# Nanobody variants against arsenate reductase

The target was an arsenate reductase from Pseudomonadota, an enzyme that reduces arsenate to arsenite. The site comprised two strands and their connecting loop, neighbouring helices and both ends of the chain.

Target sequence: MVSMYGTPNCDTIKKARVWLELHDISYAFHNYKKEAMDAGLLHGWCKQVGWERLLNRRGLTWRKLADAQKQDVDLDKAVVLMCEYPSMIKRPVLLVDGHIEVGFSEQAYAGLFD

Starting nanobody (VHH): EVQLVESGGGVVQPGRSLRLSCAASGFTLKRRGMHWVRQAPGKGLEWIGNILNRRVIDYNPSLKSLVTISRDDSTNTLYLQMNSLRAEDTAIYYCARPDPNPATIPGDTSGLDYWGKGTLVTVSS

Predicted structure:
């Protein structure tokens, strides 16, 4: 089973979806903004790849946070922030048989399905 | 019928290495993510790692320096190499296959649909 998480209007998401479709790979797409993101799911992701790889701290949403929200971020706090502000979750996230792939490149995706 | 059979467990002394095997039948390991999981006495399940293919292998970060997962497609066998064993590595070790329908997430064993019987590794204290 292949599952992709992200937002449909992101250029990187569009490229990742086109790549999967051109290679005849079936997948389910999960829109961060339309689906309530499960804290357990995000917790599991963070345990495996690290919250630092998943939490986008370079965007406007991060910049607008109160200073207390930005201090001493750990796994639990990162999950709370990502549930509250799904726009801060890195995209795409591709799940393949328990592998978590953050971001898109043609080379990385080709390696997953080799 | 799908079967997973672990072997290679036993009593070993601390500091030694051990290789566990998982023989799969009823399906081909190729094109499937395969997982190793362990359970120490009185503890919950601890995910060790996943191999999608020879280029894509994921490890529990806390165990990454101690373990290596590999597989041999010609013998349909999954391996777990463990090095510098410690008393805390005493556990039953399982291989498991992900459920083809729900997405499987490393560190969460709820998405694994076939489990072997396990093989006991005892590291003498």
């Amino acid at each position: 089973m292949v599952s992709m998480y992200g937002t449909p209007n992101c250029d990187t998401i569009k490229k990742a979806r086109v790549w999967l479709e051109l290679h005849d790979i079936s997948y389910a797409f999960h829109n961060y903004k339309k689906e309530a993101m499960d804290a357990g799911l995000l917790h599991g992701w963070c345990k495996q790849v690290g919250w630092e790889r998943l939490l986008n701290r370079r965007g406007l949403t991060w910049r607008k946070l109160a200073d207390a929200q930005k201090q001493d971020v750990d796994l639990d706090k990162a999950v709370v922030l990502m549930c509250e502000y799904p726009s801060m979750i890195k995209r795409p996230v591709l799940l393949v048989d328990g592998h978590i792939e953050v971001g898109f490149s043609e080379q990385a995706y080709a390696g997953l399905f080799d | 019928e799908v079967q997973l059979v672990e072997s290679g467990g036993g009593v070993v002394q601390p500091g030694r290495s051990l290789r566990l095997s998982c023989a799969a039948s009823g399906f081909t390991l190729k094109r499937r993510g395969m997982h190793w999981v362990r359970q120490a006495p009185g503890k919950g399940l601890e995910w060790i790692g996943n191999i999608l293919n020879r280029r894509v292998i994921d490890y529990n970060p806390s165990l990454k320096s101690l373990v290596t997962i590999s597989r041999d497609d010609s013998t349909n066998t999954l391996y777990l190499q463990m090095n510098s064993l410690r008393a805390e590595d005493t556990a039953i070790y399982y291989c498991a296959r992900p459920d083809p329908n729900p997405a499987t997430i490393p560190g969460d064993t709820s998405g694994l649909d076939y489990w072997g019987k396990g093989t006991l590794v005892t590291v003498s204290s």

Residues are numbered sequentially along each chain, not by an antibody scheme. Nothing was measured: all structures and outcomes were computed predictions.

In the starting model, the binder's Gly33, His35 and Asn50 hydrogen-bonded to target Asp97 in the loop. CDR2 covered target His99 and Leu112, while CDR3 reached target Leu41 and Gln48. Each step made substitutions in the reference, meaning the best design so far, which was initially the starting nanobody.

## 1. Val56 to Phe, Asp58 to Ser, Ala103 to Tyr

In CDR2, Val56 rested against target His99 and Leu112, and Asp58 hydrogen-bonded to that histidine. Ala103 in CDR3 had no lasting contact. When it came to these substitutions, predicted binding got far worse. No reliable pose emerged. One of the new aromatic rings may have fitted poorly, but their effects were not separated.

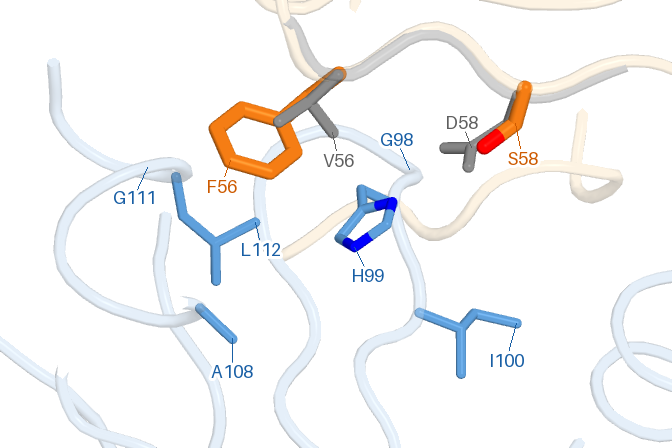
Val56 to Phe and Asp58 to Ser laid onto the reference pose, with old side chains gray, new ones orange and target residues, including His99 and Leu112, blue. The close-ups each come from a single predicted structure, whose polar contacts are dashed; the discussion ignores those that don't recur across predictions.

## 2. Arg31 to Tyr, Asp58 to Leu, Asn101 to Trp

Arg31 in CDR1 grazed target Asp97, Asn101 in CDR3 grazed target Met1, and Asp58 bonded to target His99. Upon substitution, the complex was predicted to form far less readily. The binder could not be placed with confidence. Leucine's side chain cannot hydrogen-bond to histidine, which may have contributed.

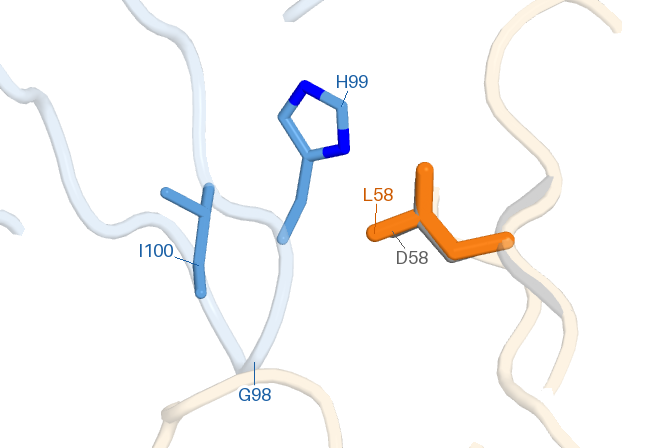
Asp58 to Leu laid onto the reference pose beside target Gly98, His99 and Ile100.

## 3. Asp58 to His, Thr104 to Val

Asp58 both touched and hydrogen-bonded to target His99, whereas Thr104 in CDR3 had no steady partner. If both substitutions were introduced, binding was expected to weaken greatly. The pose was uncertain. Histidine can form hydrogen bonds, but its ring may have been too bulky beside target His99.

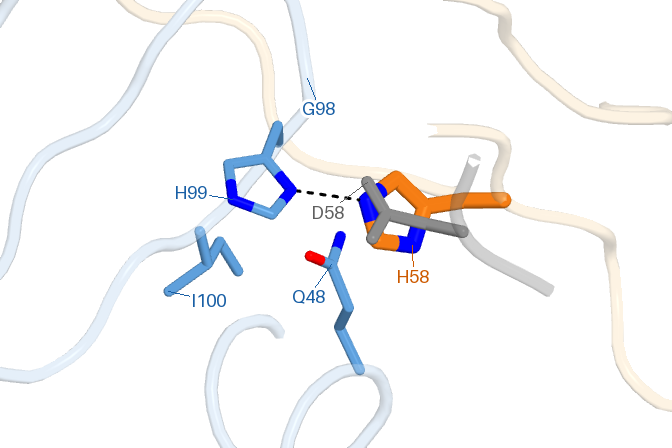
Asp58 to His with target Gln48, Gly98, His99 and Ile100.

## 4. His35 to Arg, Leu52 to Phe, Ala103 to Thr

His35 in CDR1 bonded to the backbone of target Asp97, and Leu52 in CDR2 lay against target Val96, Asp97, His99 and Leu112. Ala103 made no regular contact. Per the model, these substitutions probably impaired recognition severely. No dependable pose was found, possibly because the larger arginine and phenylalanine crowded the target loop.

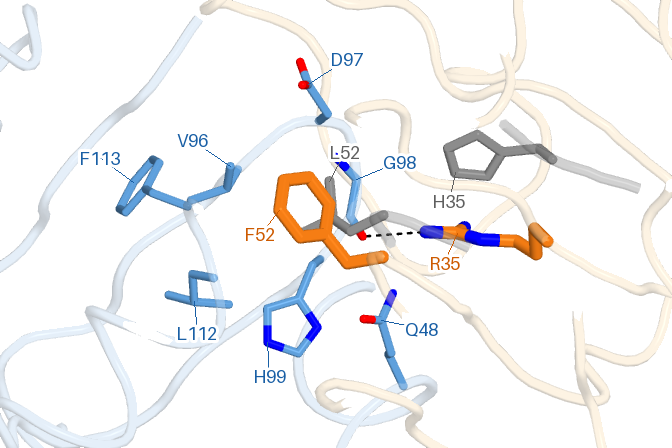
Leu52 to Phe and His35 to Arg near target Val96, Asp97, His99 and Leu112.

## 5. Val56 to Arg, Thr104 to Val

Val56 offered a small nonpolar surface to target His99 and Leu112, while Thr104 had no stable contact. Predicted binding after these substitutions was weaker. The new contacts could not be established, but a long, charged arginine plausibly suited that patch less well than valine.

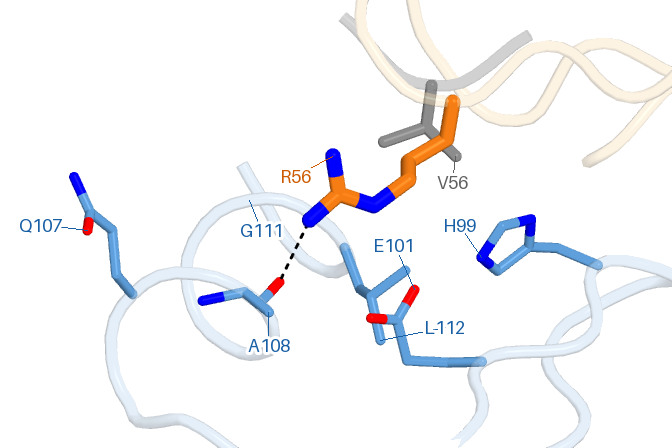
Val56 to Arg among target His99, Glu101, Gly111 and Leu112.

## 6. Asp58 to Ser, Pro98 to Gly, Thr104 to Val

Asp58 bonded to target His99, Pro98 in CDR3 leaned on target Asp97, and Thr104 lacked a steady partner. With this combination, predicted binding got better, and the variant became the reference.

Ser58 kept the hydrogen bond to target His99, binder Gly98 only brushed target Asp97, and Val104 made no lasting contact. The pose shifted, bringing binder Arg55, Val56 and Pro61 against target Asp114, Gly111 and Val49, respectively. Binder Asn50 lost its bond to the loop, and Val56 left target His99. Smaller residues at 58 and 98 may have let the binder resettle, though no single substitution could be credited.

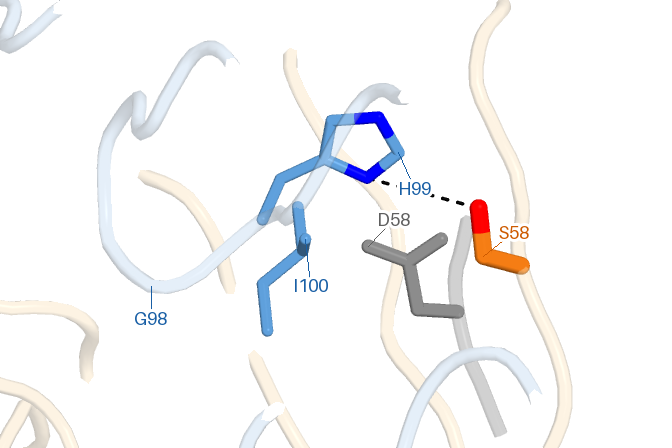
Asp58 to Ser beside target Gly98, His99 and Ile100.

## 7. Gly33 to Thr, Gly98 to Gln

Gly33 in CDR1 bonded through its backbone to target Asp97, which binder Gly98 touched lightly. Upon replacement of both glycines, the modelled complex formed much less readily. There was no trustworthy pose. Either new side chain could have crowded the target loop or restricted the binder's backbone.

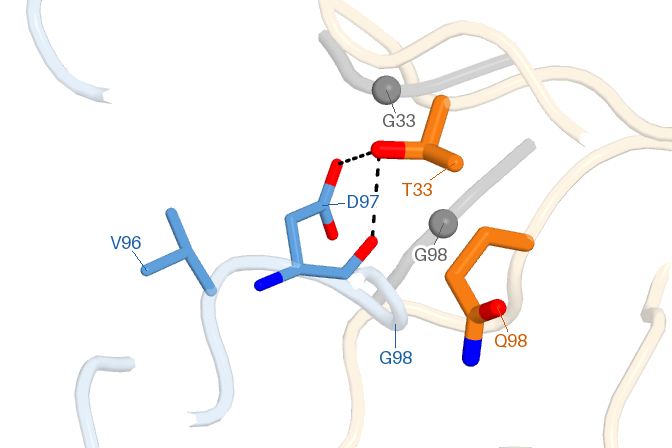
Binder Gly33 to Thr and Gly98 to Gln with target Val96, Asp97 and Gly98.

## 8. Gly98 to Gln, Pro102 to Ile, Val104 to Thr

Within CDR3, Gly98 skimmed target Asp97, Pro102 sat against target Met1, and Val104 had no consistent contact. If these substitutions were made, binding was predicted to weaken sharply. The binder's position was unresolved. Gln98 was shared with step 7, making it a suspect, although it was never tested alone.

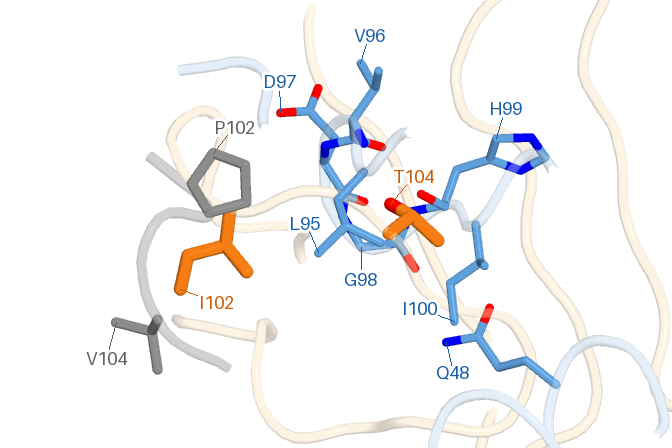
Pro102 to Ile and Val104 to Thr laid onto the reference pose near target Gln48 and Leu95 through Ile100.

## 9. Asn50 to Glu, Asn101 to Tyr, Pro102 to Leu

Asn50 in CDR2 just reached target Gly98 and His99. Asn101 hydrogen-bonded to the backbone of target Met1, on which Pro102 rested. According to the model, this set probably did great harm to recognition. No clear pose remained. Disturbing the Met1 contacts, or adding negative charge near target Asp97, might have been responsible.

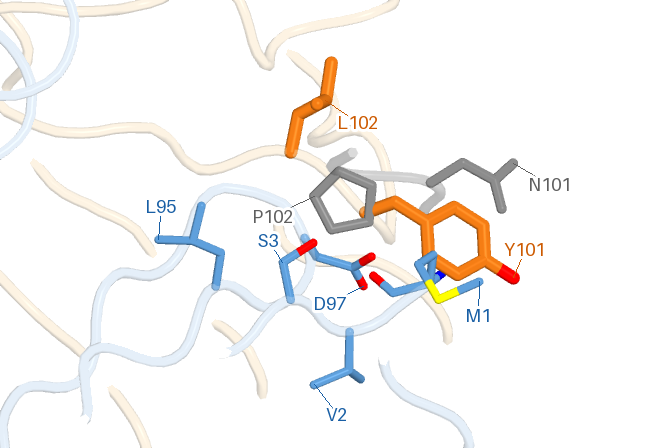
Pro102 to Leu and Asn101 to Tyr laid onto the reference pose by target Met1, Leu95 and Asp97.

## 10. Asn50 to Thr, Leu52 to Tyr, Tyr59 to Glu

In CDR2, Leu52 covered target Val96 and His99, Asn50 grazed target Gly98 and His99, and Tyr59 grazed target Gln48. Computed binding after these substitutions was far weaker. The pose was again unreliable. As in step 4, an aromatic ring at 52 may have been too large, though both variants carried other changes.

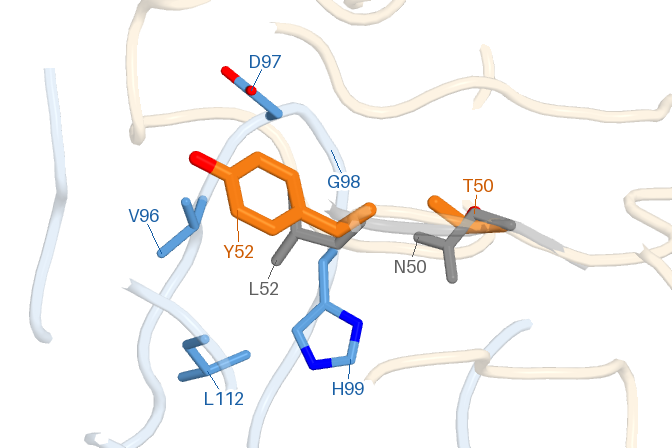
Leu52 to Tyr and Asn50 to Thr laid onto the reference pose near target Val96, His99 and Leu112.

## 11. His35 to Tyr, Asn53 to Trp, Pro102 to Ile

His35 bonded to the backbone of target Asp97, Asn53 in CDR2 bonded to that of target Leu112, and Pro102 contacted target Met1. For this trio, predicted binding got worse.

The binder adopted a different pose. Tyr35 had no steady contact, Trp53 lay against target Leu112, and Ile102 brushed target Leu95 and Gly98. The tryptophan's packing apparently did not make up for the lost hydrogen bonds.

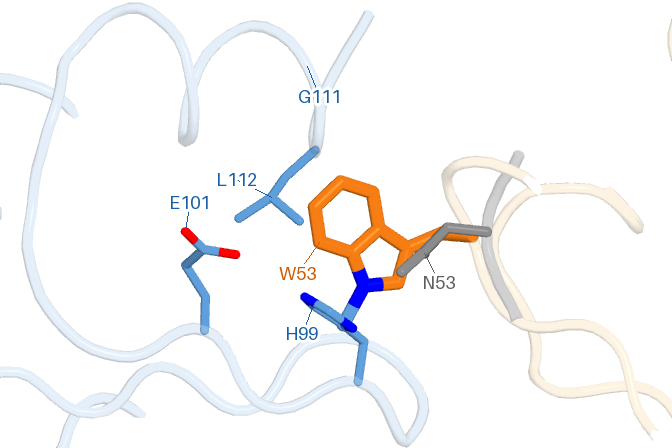
Asn53 to Trp near target His99, Gly111 and Leu112, with the old binder laid onto the new pose.

## 12. Gly33 to Phe, Arg54 to Asn, Arg55 to His

The backbone of Gly33 bonded to target Asp97. In CDR2, Arg55 lay against target Asp114 and Arg54 had no regular partner. Upon these substitutions, the complex was expected to form far less readily. No convincing pose resulted. Phenylalanine may have obstructed the loop, and removing the arginines probably reduced attraction to this acidic site.

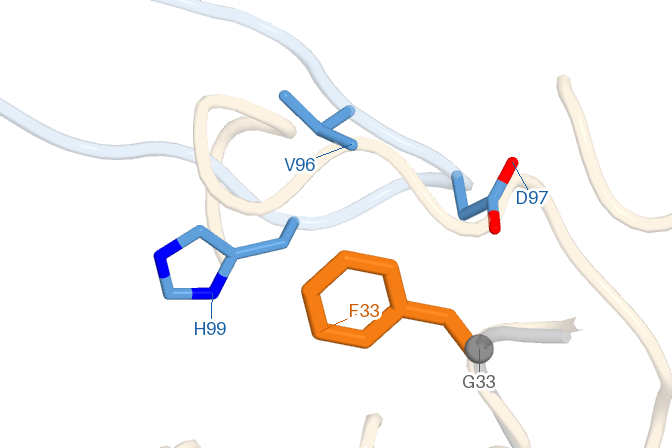
Gly33 to Phe laid onto the reference pose beside target Val96, Asp97 and His99.

## 13. Tyr59 to Glu, Asp99 to Glu, Asn101 to Thr

Tyr59 made slight contact with target Gln48, as did Asp99 in CDR3 with target Asp97 and Gly98. Asn101 bonded to the backbone of target Met1. If the binder carried these substitutions, binding was predicted to fall steeply. It could not be positioned reliably. Glu59, shared with step 10, added negative charge that may have been unfavorable, but the cause stayed open.

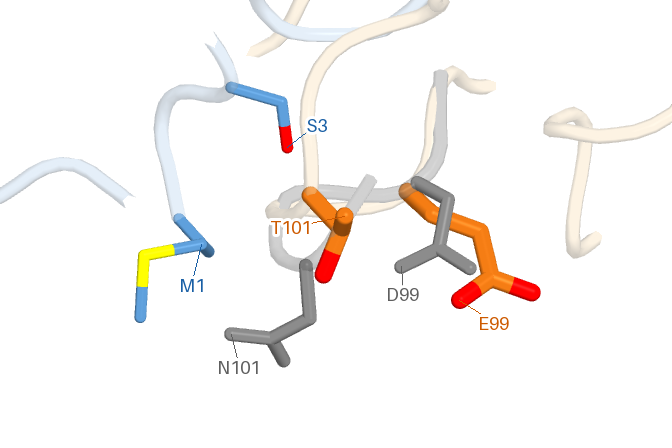
Asn101 to Thr and Asp99 to Glu laid onto the reference pose near target Met1 and Ser3.

## 14. Gly33 to Thr, Pro102 to Ile

Gly33 held target Asp97 through its backbone alone, and Pro102 rested on target Met1. Per the model, this pair probably enhanced recognition greatly, and the variant became the reference.

Thr33 kept the backbone bond, added hydrogen bonds to the backbone and side chain of target Asp97, and both bonded to and pressed against target His99. Ile102 only grazed target Gly98. As the pose shifted, binder Pro100 met target Asp97 and formed a backbone-to-backbone bond with target Gly98, while Val56 regained target His99. Binder His35 lost its hold on the loop, and Trp47 left target Gln48.

Threonine's compact, hydroxyl-bearing side chain seemed the likelier contributor, though it was not isolated. Both substitutions had appeared alongside Gln98, in steps 7 and 8, which strengthened the case against that glutamine.

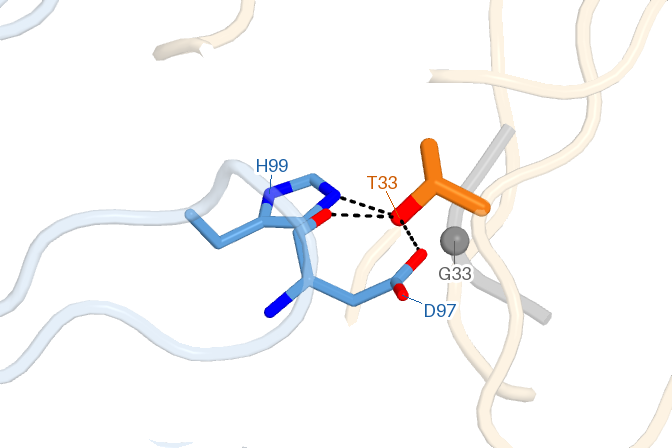
Gly33 to Thr with target Asp97 and His99.

## 15. Asn53 to Ser, Val56 to Asn, Asn101 to Ser

Asn53 bonded to the backbones of target Gly111 and Leu112, Val56 lay on target His99 and Leu112, and Asn101 skimmed target Leu95. Modelled binding after these substitutions was weaker.

Ser53 kept the bond to target Gly111 and touched target Asp114, Asn56 hydrogen-bonded to target His99, and Ser101 brushed target Leu41 and Leu95. Losing the Leu112 bond and valine's packing may have outweighed the gains, which included binder Leu52 settling on target Val96 and Leu112.

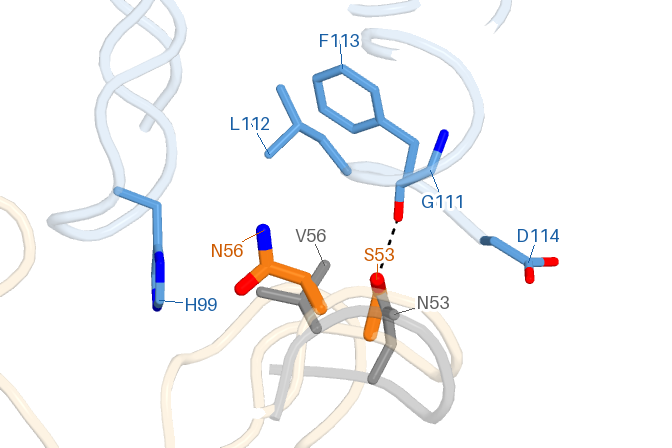
Asn53 to Ser and Val56 to Asn with target His99, Gly111, Leu112 and Asp114.

## 16. Val56 to Glu, Pro100 to Gln

Val56 contacted target His99 and Leu112, while Pro100 in CDR3 touched target Asp97 and bonded to the backbone of target Gly98. When it came to this pair, predicted binding got much worse. No pose was well defined. Glutamate put charge on a partly nonpolar patch, and losing proline may have loosened CDR3.

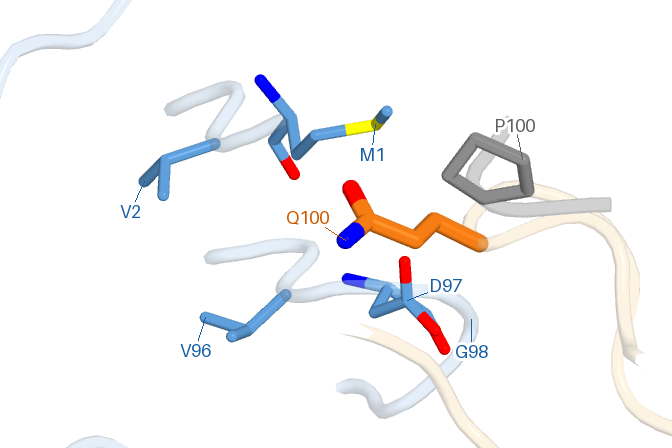
Pro100 to Gln laid onto the reference pose near target Met1, Asp97 and Gly98.

## 17. Val56 to Tyr, Gly98 to Leu

Val56 sat on target His99 and Leu112, and binder Gly98 had no lasting contact. Upon these substitutions, the complex was predicted to form less readily.

Tyr56 kept valine's partners and added target Gly111, Leu98 grazed target Asp97 and Gly98, and binder Ile105 reached target Gly44. However, binder Pro100 lost its packing and backbone bond to the loop. Since the ring was accommodated, a side chain at 98 may have displaced CDR3.

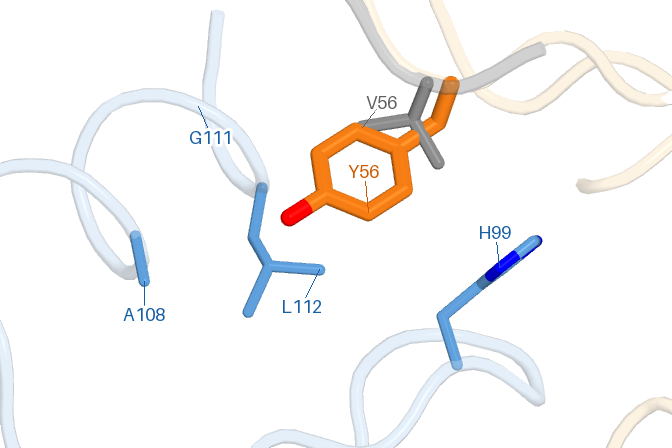
Val56 to Tyr with target His99, Ala108, Gly111 and Leu112.

## The best design

The variant from step 14 ranked highest, with predicted binding far better than at the start and a moderately confident interface. It carried Gly33 to Thr, Asp58 to Ser, Pro98 to Gly, Pro102 to Ile and Thr104 to Val.

Final sequence: EVQLVESGGGVVQPGRSLRLSCAASGFTLKRRTMHWVRQAPGKGLEWIGNILNRRVISYNPSLKSLVTISRDDSTNTLYLQMNSLRAEDTAIYYCARGDPNIAVIPGDTSGLDYWGKGTLVTVSS

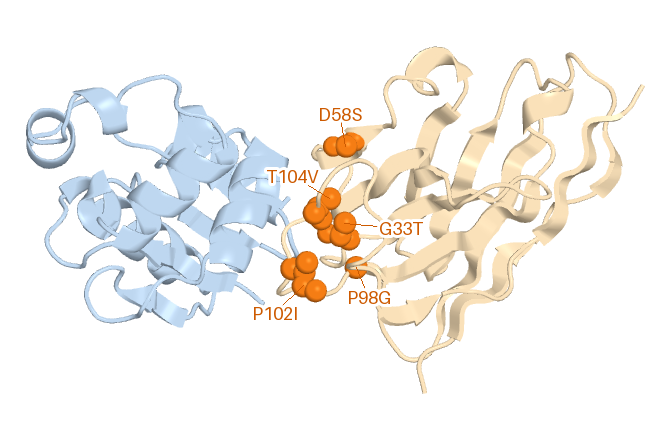
The whole final complex, with the target pale blue, the binder pale orange and side chains that differ from the start as orange spheres.

## What the predictions favored

The interface centred on target Asp97, Gly98 and His99. The predictions favored a small hydrogen-bonding side chain at binder position 33, with Arg32 forming a salt bridge to target Asp97. In CDR3, Pro100 and Val104 made backbone bonds to target Gly98, while Ala103, Val104 and Ile105 met the helix at target Gly44, Gln48 and Lys47, respectively.

In CDR2, the favored arrangement had aliphatic Leu52 and Val56 against target His99, polar Asn53 on the backbone of target Gly111 and Leu112, and positive Arg54 and Arg55 beside target Asp114. Binder positions 58 and 98 were best kept small.

Because substitutions always came in groups, the cautions remained inferences. The predictions disfavored aromatic rings at binder positions 33 and 52, larger residues at 35 and 58, charged or small polar residues at 56, glutamate at 59, and glutamine or leucine at 98.